The binder covers a largely hydrophobic patch of helices and neighboring loops on its target, a PIN family toxin from a Bdellovibrionales toxin-antitoxin system.

Target sequence: MIRAVVDTNITVSALLFGGLPLKVVQAALSKKFIWVTSPFLIEEAERVMSSDKFGLTAHEMKTLTSPIFSIAEIVIPTQTINAIPRCPADNRVLECAVEGKCTYIVSGDRRDLLVLKKFQNVDIITARQFMDRI

Starting minibinder, 75 residues: MPEYAELTPEEQEELVEEIERFLDTTDFETEREKSIKAAVEALIRLYRRRGNRSLFPLILFYANLLLFALAQRRR

Folding the sequences together gives this model.
Amino acid sequence: MIRAVVDTNITVSALLFGGLPLKVVQAALSKKFIWVTSPFLIEEAERVMSSDKFGLTAHEMKTLTSPIFSIAEIVIPTQTINAIPRCPADNRVLECAVEGKCTYIVSGDRRDLLVLKKFQNVDIITARQFMDRI
Amino acid sequence: MPEYAELTPEEQEELVEEIERFLDTTDFETEREKSIKAAVEALIRLYRRRGNRSLFPLILFYANLLLFALAQRRR
């Protein structure tokens, strides 16, 4: 079964705008792929969603994110990766994908992650490309 | 989904009321379904108490995810 990390941009876009990012979450829910994540990626998404934009407390945010991330398999990366020195958060995505033995990273980041196209055995692709392959 | 952002406040409230009726009249069985339902209910409370219209897209997201989860179980 395909295993993939979905970066925080895609997760937050699903929540704000639906569309193709929502379909990725639905595909994980229907077990068309294994959604792999990590504590860092979960905390990052929660931090972005708990900004003043929504006015949510930490408790309220946990109530919202719990059912979403319960769909995912959580891994704890053991390897430190520094392939993208200018964007440490992107390195955390790489670490998660390697630890989770993922085939894909699903990303909207055109500047750093998507430019790599591949890291080790992991292909870095857009949500559109991913949905075409599953 | 982008189309819902163009609804008037009154149209948004009507849709929220439809979602509430759906929650009240539907049986939810799995822990995942119950968790998503709780998220929808919490968002609706905040939307009304705070007048925070920015929460409307989140209500739609979780309601759609709940409908999808229900459809998966019924197959």
């Amino acid at each position: 079964m395909i295993r993939a990390v979905v970066d925080t941009n895609i997760t937050v876009s699903a929540l704000l705008f639906g569309g193709l990012p929502l379909k990725v979450v639905q595909a994980a829910l229907s077990k068309k792929f294994i959604w792999v994540t990590s504590p860092f990626l979960i905390e990052e998404a929660e931090r972005v969603m708990s900004s003043d934009k929504f006015g949510l407390t930490a408790h309220e945010m946990k109530t919202l994110t719990s059912p979403i991330f319960s769909i995912a398999e959580i891994v704890i990366p053991t390897q430190t990766i520094n392939a993208i020195p200018r964007c440490p958060a992107d390195n955390r995505v790489l670490e998660c994908a390697v630890e989770g033995k993922c085939t894909y990273i699903v990303s909207g980041d055109r500047r750093d992650l998507l430019v790599l196209k591949k890291f080790q055995n992991v292909d870095i692709i857009t949500a559109r490309q991913f949905m075409d392959r599953i | 989904m982008p189309e819902y952002a163009e609804l008037t406040p009154e149209e948004q409230e009507e849709l929220v009321e439809e979602i509430e009726r759906f929650l009240d009249t539907t049986d939810f069985e799995t822990e995942r379904e119950k968790s998503i339902k709780a998220a929808v209910e919490a968002l609706i409370r905040l939307y009304r108490r705070r007048g925070n219209r920015s929460l409307f897209p989140l209500i739609l997201f979780y309601a759609n995810l709940l409908l999808f989860a229900l459809a998966q179980r019924r197959r």

All structures and binding outcomes here are computed predictions, not laboratory measurements. Each mutant is built on and compared with the parent sequence, the best design so far. Substitutions are always in the binder.

## Mutant 1: F61I and L67A

Problem: In helix 3, F61 touches target A14, L15, L22 and I68, while L67 has no steady contact. Should F61I with L67A bind worse than the parent sequence?

Solution: No, it is predicted to bind far better, and both substitutions are kept. I61 lies against target L15, L16, F17, G18 and L22, and binder N64 gains a hydrogen bond to target Q26. Isoleucine may fit better, but neither substitution is tested alone.

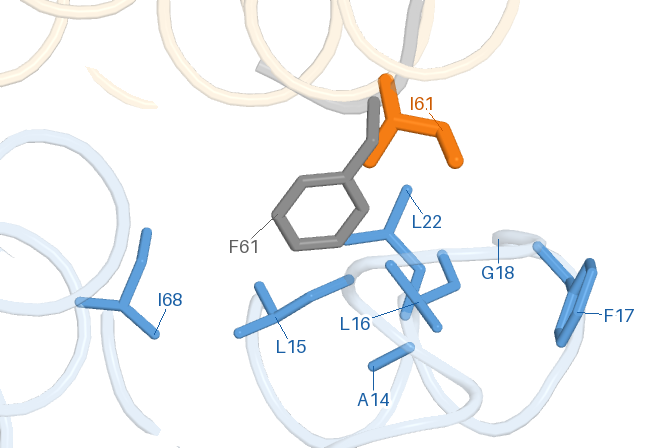
F61I beside target L15, L16, F17, G18 and L22, with the old side chain gray, the new one orange and target residues blue. Dashes in these pictures mark polar contacts in a single prediction; only those that persist from model to model count as bonds in the text.

## Mutant 2: Y62E

Problem: Y62 in helix 3 rests on target L64 and I68 and hydrogen-bonds to the L64 backbone. Would Y62E hurt the binder's grip?

Solution: Yes, predicted binding weakens sharply, and no reliable pose emerges. Glutamate probably replaces neither the ring's packing nor the hydroxyl's hydrogen bond.

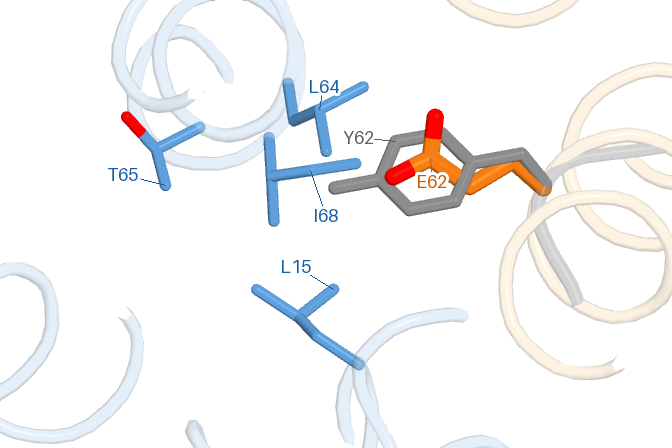
Y62E overlaid on the parent pose, near target L15, L64 and I68.

## Mutant 3: S35W

Problem: S35 in helix 2 touches target P67. Does S35W improve binding?

Solution: No, predicted binding is far worse. The binder cannot be placed with confidence, perhaps because tryptophan is too bulky here.

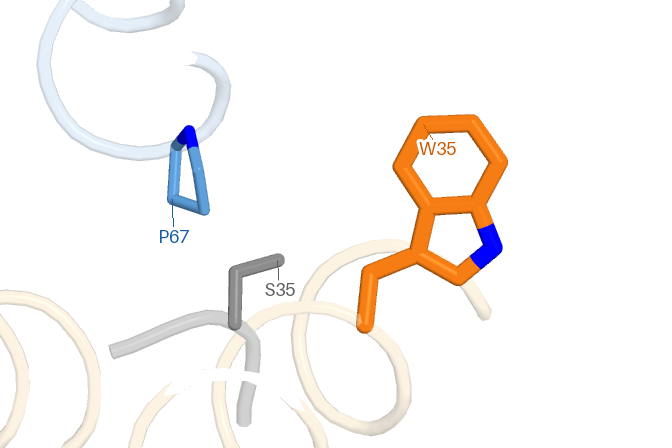
S35W beside target P67.

## Mutant 4: L43R and L65A

Problem: L43 in helix 2 meets target L64, and L65 in helix 3 grazes target V25, Q26, L29 and I68. With L43R and L65A, does the binder hold on any differently?

Solution: Yes, its modelled hold is far weaker and its position uncertain. Putting a charge against leucine, trimming a nonpolar side chain, or both could be responsible.

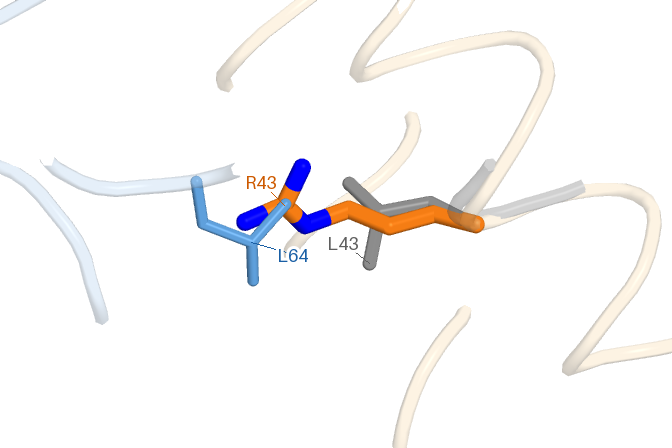
L43R overlaid on the parent pose, near target L64.

## Mutant 5: L46Y

Problem: L46 in helix 2 lies against target E60. Is binding worse or better with L46Y?

Solution: Far worse, in the prediction, with no dependable pose. The larger ring may not fit beside the target helix.

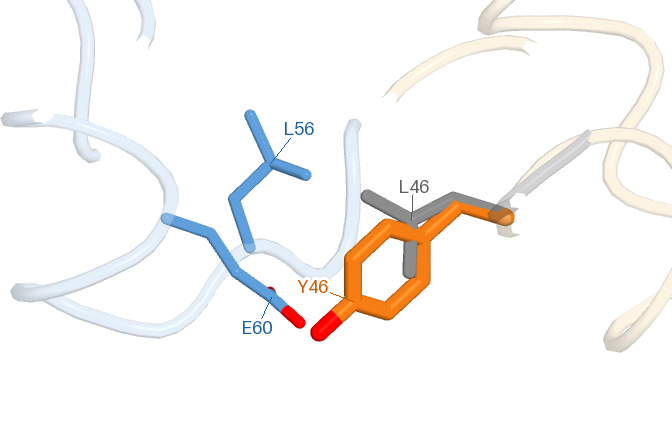
L46Y overlaid on the parent pose, near target L56 and E60.

## Mutant 6: F68E

Problem: F68 in helix 3 covers target Q26, L29 and S30. Is F68E bad news for binding?

Solution: Yes, predicted binding suffers badly, and the pose is unresolved. A charged side chain is probably a poor replacement for a broad ring over target L29.

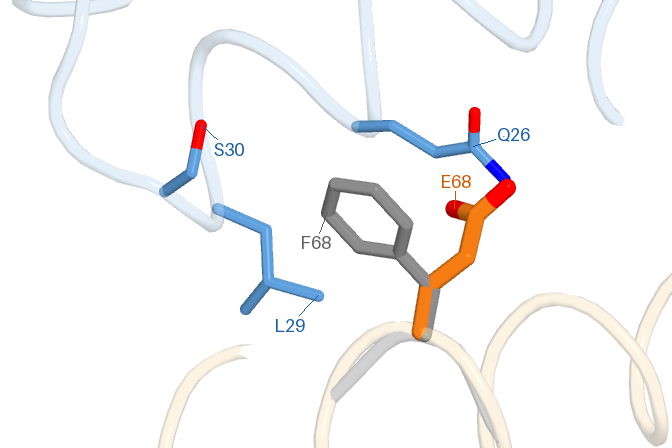
F68E overlaid on the parent pose, near target Q26, L29 and S30.

## Mutant 7: S35L

Problem: Binder S35 sits against target P67. Should S35L bind worse than the parent sequence?

Solution: No, predicted binding is about the same, and serine stays. Leucine also meets P67, while binder R32 gains a hydrogen bond to target S70 and binder S54 reaches target F54. Extra contacts need not bring a benefit.

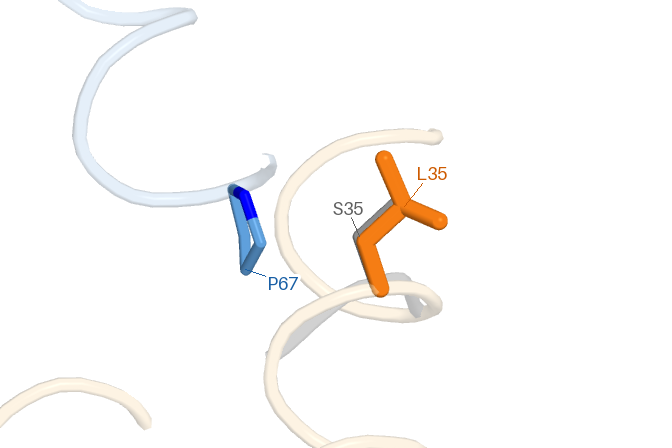
S35L beside target P67.

## Mutant 8: A39I

Problem: A39 in helix 2 touches target L64. Would A39I loosen the binder's grip?

Solution: Yes, the computed grip is much weaker. I39 reaches target T63, L64 and P67, but binder L46 loses target E60. The added bulk may wedge the helices apart.

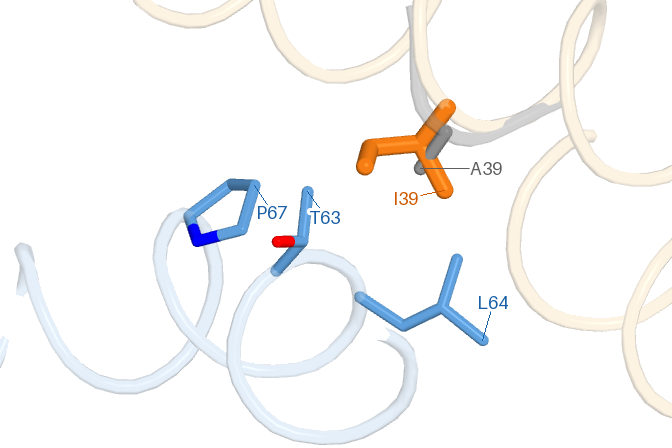
A39I among target T63, L64 and P67.

## Mutant 9: L55V

Problem: L55 in helix 3 leans on target F54. Does L55V improve binding?

Solution: No, it is predicted to be roughly neutral and is not kept. Valine still touches F54, which apparently suffices to match leucine.

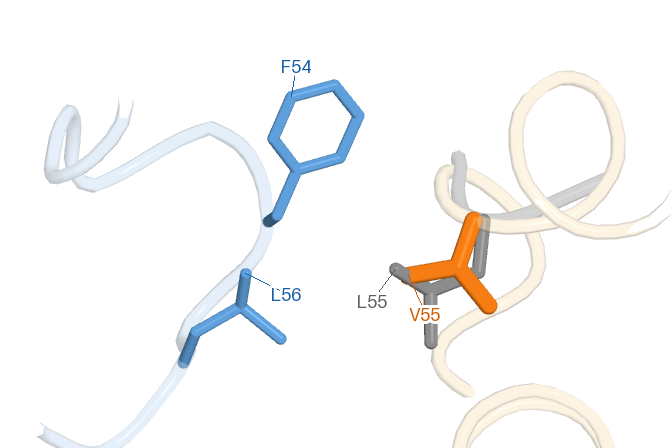
L55V near target F54 and L56.

## Mutant 10: I61T

Problem: Binder I61 contacts target L15 through G18, plus L22. Does I61T change the binder's hold?

Solution: Yes, it is predicted to hold better, and T61 joins the parent sequence. Threonine still touches L15 and L22 and adds a hydrogen bond to the L15 backbone, a likely source of the gain. Binder S54 and L58 also pick up target K53 and L15, respectively.

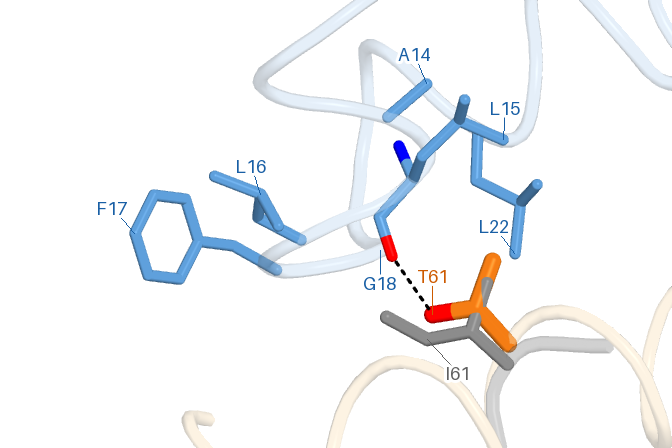
I61T beside target L15, L16, F17, G18 and L22.

## Mutant 11: S35I

Problem: Binder S35 now only brushes target P67. Is binding worse or better with S35I?

Solution: Worse, by prediction. I35 presses on P67, but binder A39 loses target L64. Since leucine is tolerated, isoleucine's branching next to the backbone may matter more than its size.

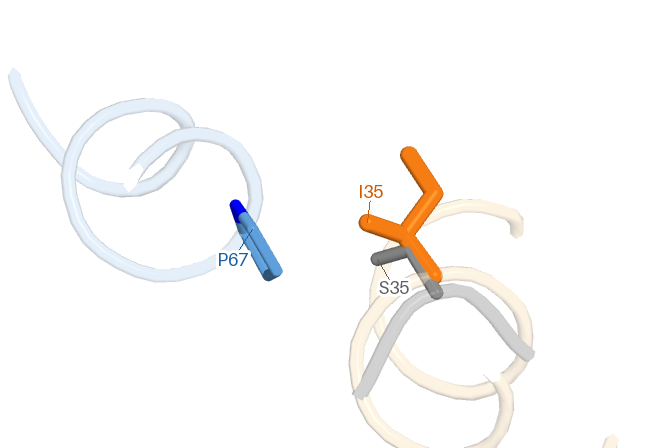
S35I beside target P67.

## Mutant 12: L65E

Problem: Binder L65 now rests on target L29. Does L65E spell trouble for binding?

Solution: Yes, modelled binding falls steeply, leaving no trustworthy pose. Burying a carboxylate against leucine is probably costly.

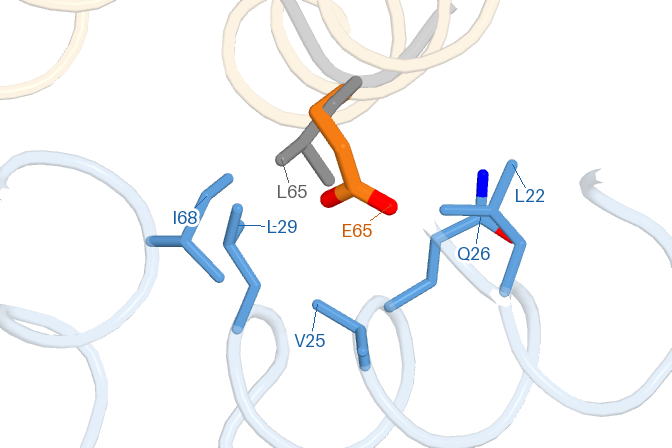
L65E overlaid on the parent pose, near target L22, V25, L29 and I68.

## Mutant 13: L55F

Problem: Binder L55 touches F54 in a target loop. Should L55F bind worse than the parent sequence?

Solution: No, it is expected to bind better and is carried forward. F55 spans target F54 and L56. This wider nonpolar contact seems to outweigh the loss of binder N52's hydrogen bond to the target F54 backbone.

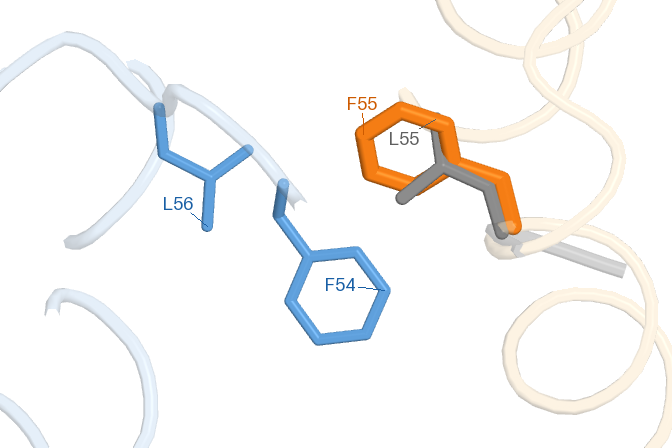
L55F near target F54 and L56.

## Mutant 14: E20A

Problem: E20 in helix 1 has no steady target contact. Would E20A hurt the grip?

Solution: No, predicted binding holds steady, and the parent sequence stands. Alanine makes no lasting contact either, which likely explains the result.

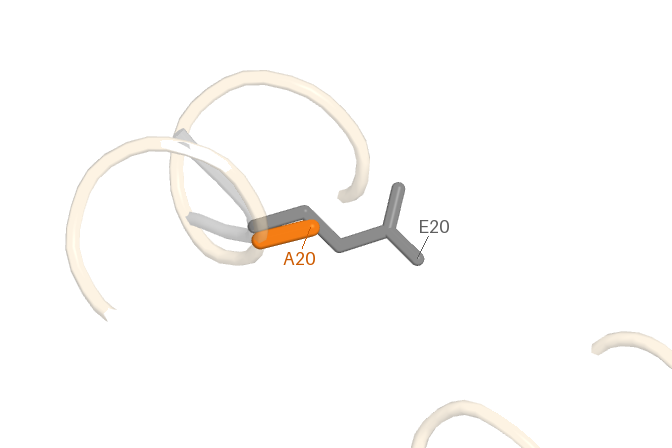
E20A, with no target residue close enough to draw.

## Mutant 15: T61I

Problem: Binder T61 touches target L15 and L22 and hydrogen-bonds to the L15 backbone. Does T61I improve binding?

Solution: No, computed binding becomes far worse. I61 retains only L22. Binder I36 gains target P67, but binder N52, N64 and A69 lose contacts with target K53, L22 and L29, respectively. The reversal supports a role for threonine's hydrogen bond in seating the binder.

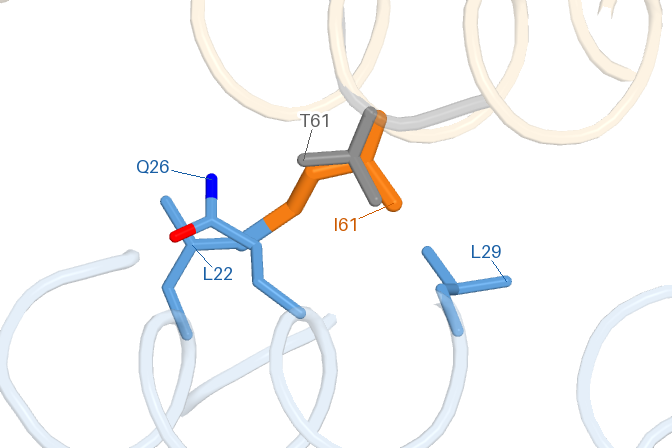
T61I near target L22, Q26 and L29, with the old binder overlaid on the new pose.

## Mutant 16: A5M

Problem: A5, in the binder's opening loop, has no steady target contact. Does the binder hold on differently with A5M?

Solution: Not really; the predicted hold is about the same, and alanine stays. Methionine likewise finds no lasting partner.

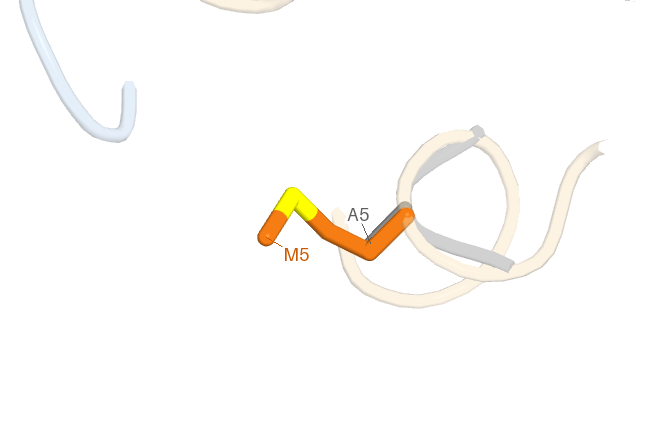
A5M, with no target residue close enough to draw.

## Mutant 17: I36F

Problem: I36 in helix 2 grazes target P67. Is binding worse or better with I36F?

Solution: Neither, in the prediction, so it is not kept. F36 meets target P67 and I68, and binder R32 hydrogen-bonds to target S70. Binder L65 trades target L29 for L22, which binder N64 loses. Gains and losses may cancel.

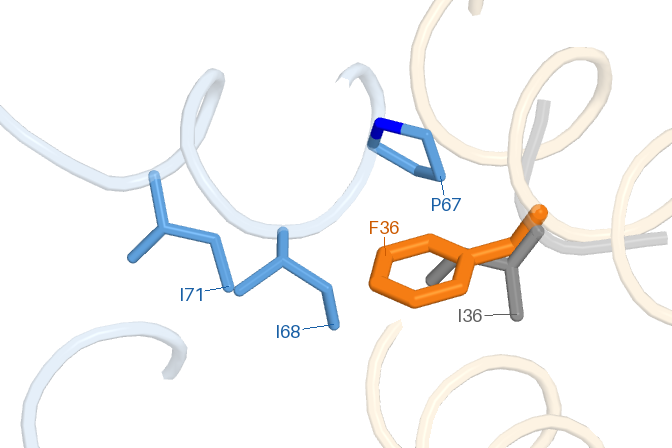
I36F near target P67, I68 and I71.

## Mutant 18: S35I

Problem: With F55 in the parent sequence, S35 still only skims target P67. Is S35I bad news here?

Solution: Yes, predicted binding suffers greatly. I35 meets target S66 and P67, and the pose shifts. Binder A39 moves from target L64 to P67, and binder R32 leaves target L29 and hydrogen-bonds to S70. Binder L46 gains target L56, while binder N52 loses its bond to the target K53 backbone. The branched side chain may push helix 2 out of place.

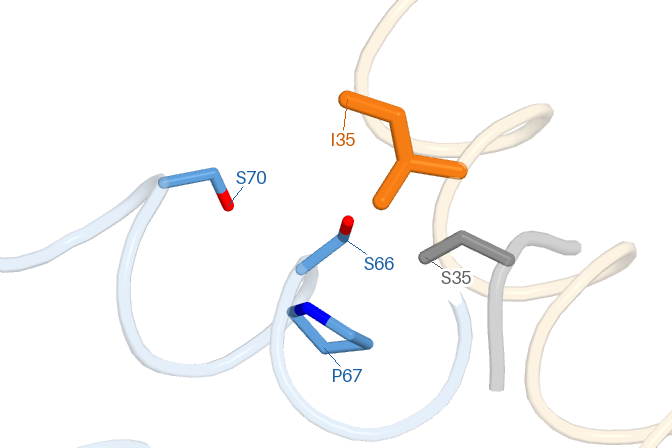
S35I near target S66, P67 and S70.

## Mutant 19: F55W and A69L

Problem: In helix 3, F55 covers target F54 and L56, and A69 touches target L29. Should F55W with A69L bind worse than the parent sequence?

Solution: Yes, it is predicted to bind far worse. W55 keeps both partners, but L69 hardly reaches L29. Binder I36 gains target P67, while binder R32, N52 and N64 lose contacts with target L29, K53 and L22, respectively. Either enlargement, or both, could unseat the binder.

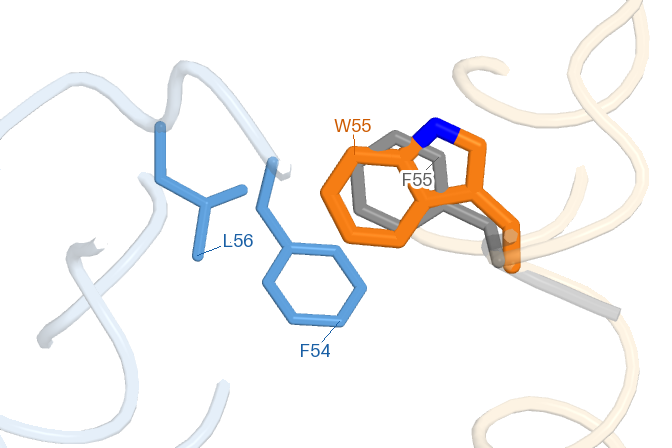
F55W near target F54 and L56.

## What the target wants

The best design is mutant 13. It carries L55F, F61T and L67A and is predicted to bind far better than the start.

Final sequence: MPEYAELTPEEQEELVEEIERFLDTTDFETEREKSIKAAVEALIRLYRRRGNRSFFPLILTYANLLAFALAQRRR

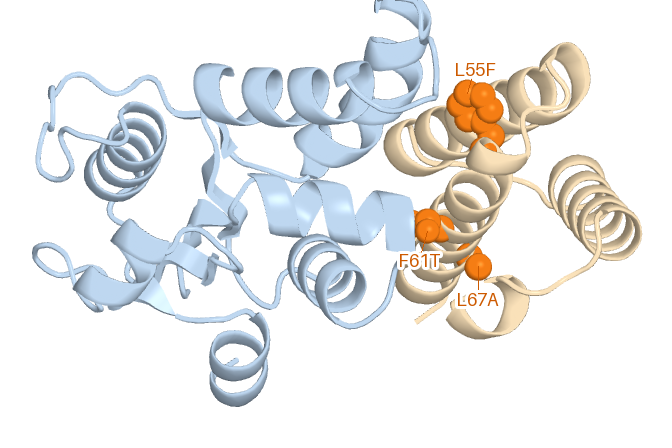
The final complex, with the target pale blue, the binder pale orange and side chains that differ from the start as orange spheres.

The predictions favor a mostly nonpolar face on binder helix 3: phenylalanine at 55 over target F54 and L56, tyrosine at 62 against target L64 and I68, and leucine at 65 and phenylalanine at 68 around target L29. Binder L58 adds packing but is never varied. Uncharged polar groups seem to suit this face where they can reach the target backbone, as binder T61 and Y62 do.

Along helix 2, the predictions favor a close fit, with alanine at 39 and leucine at 43 and 46, although 43 is never tested alone. Position 35 accepts serine or leucine, and 36 accepts isoleucine or phenylalanine.

They disfavor glutamate at binder positions 62, 65 and 68, isoleucine at 35 and 39 or in place of T61, tryptophan at 35 and tyrosine at 46. L43R with L65A and F55W with A69L are disfavored as pairs, and the substitutions away from the interface at 5 and 20 offer no predicted gain.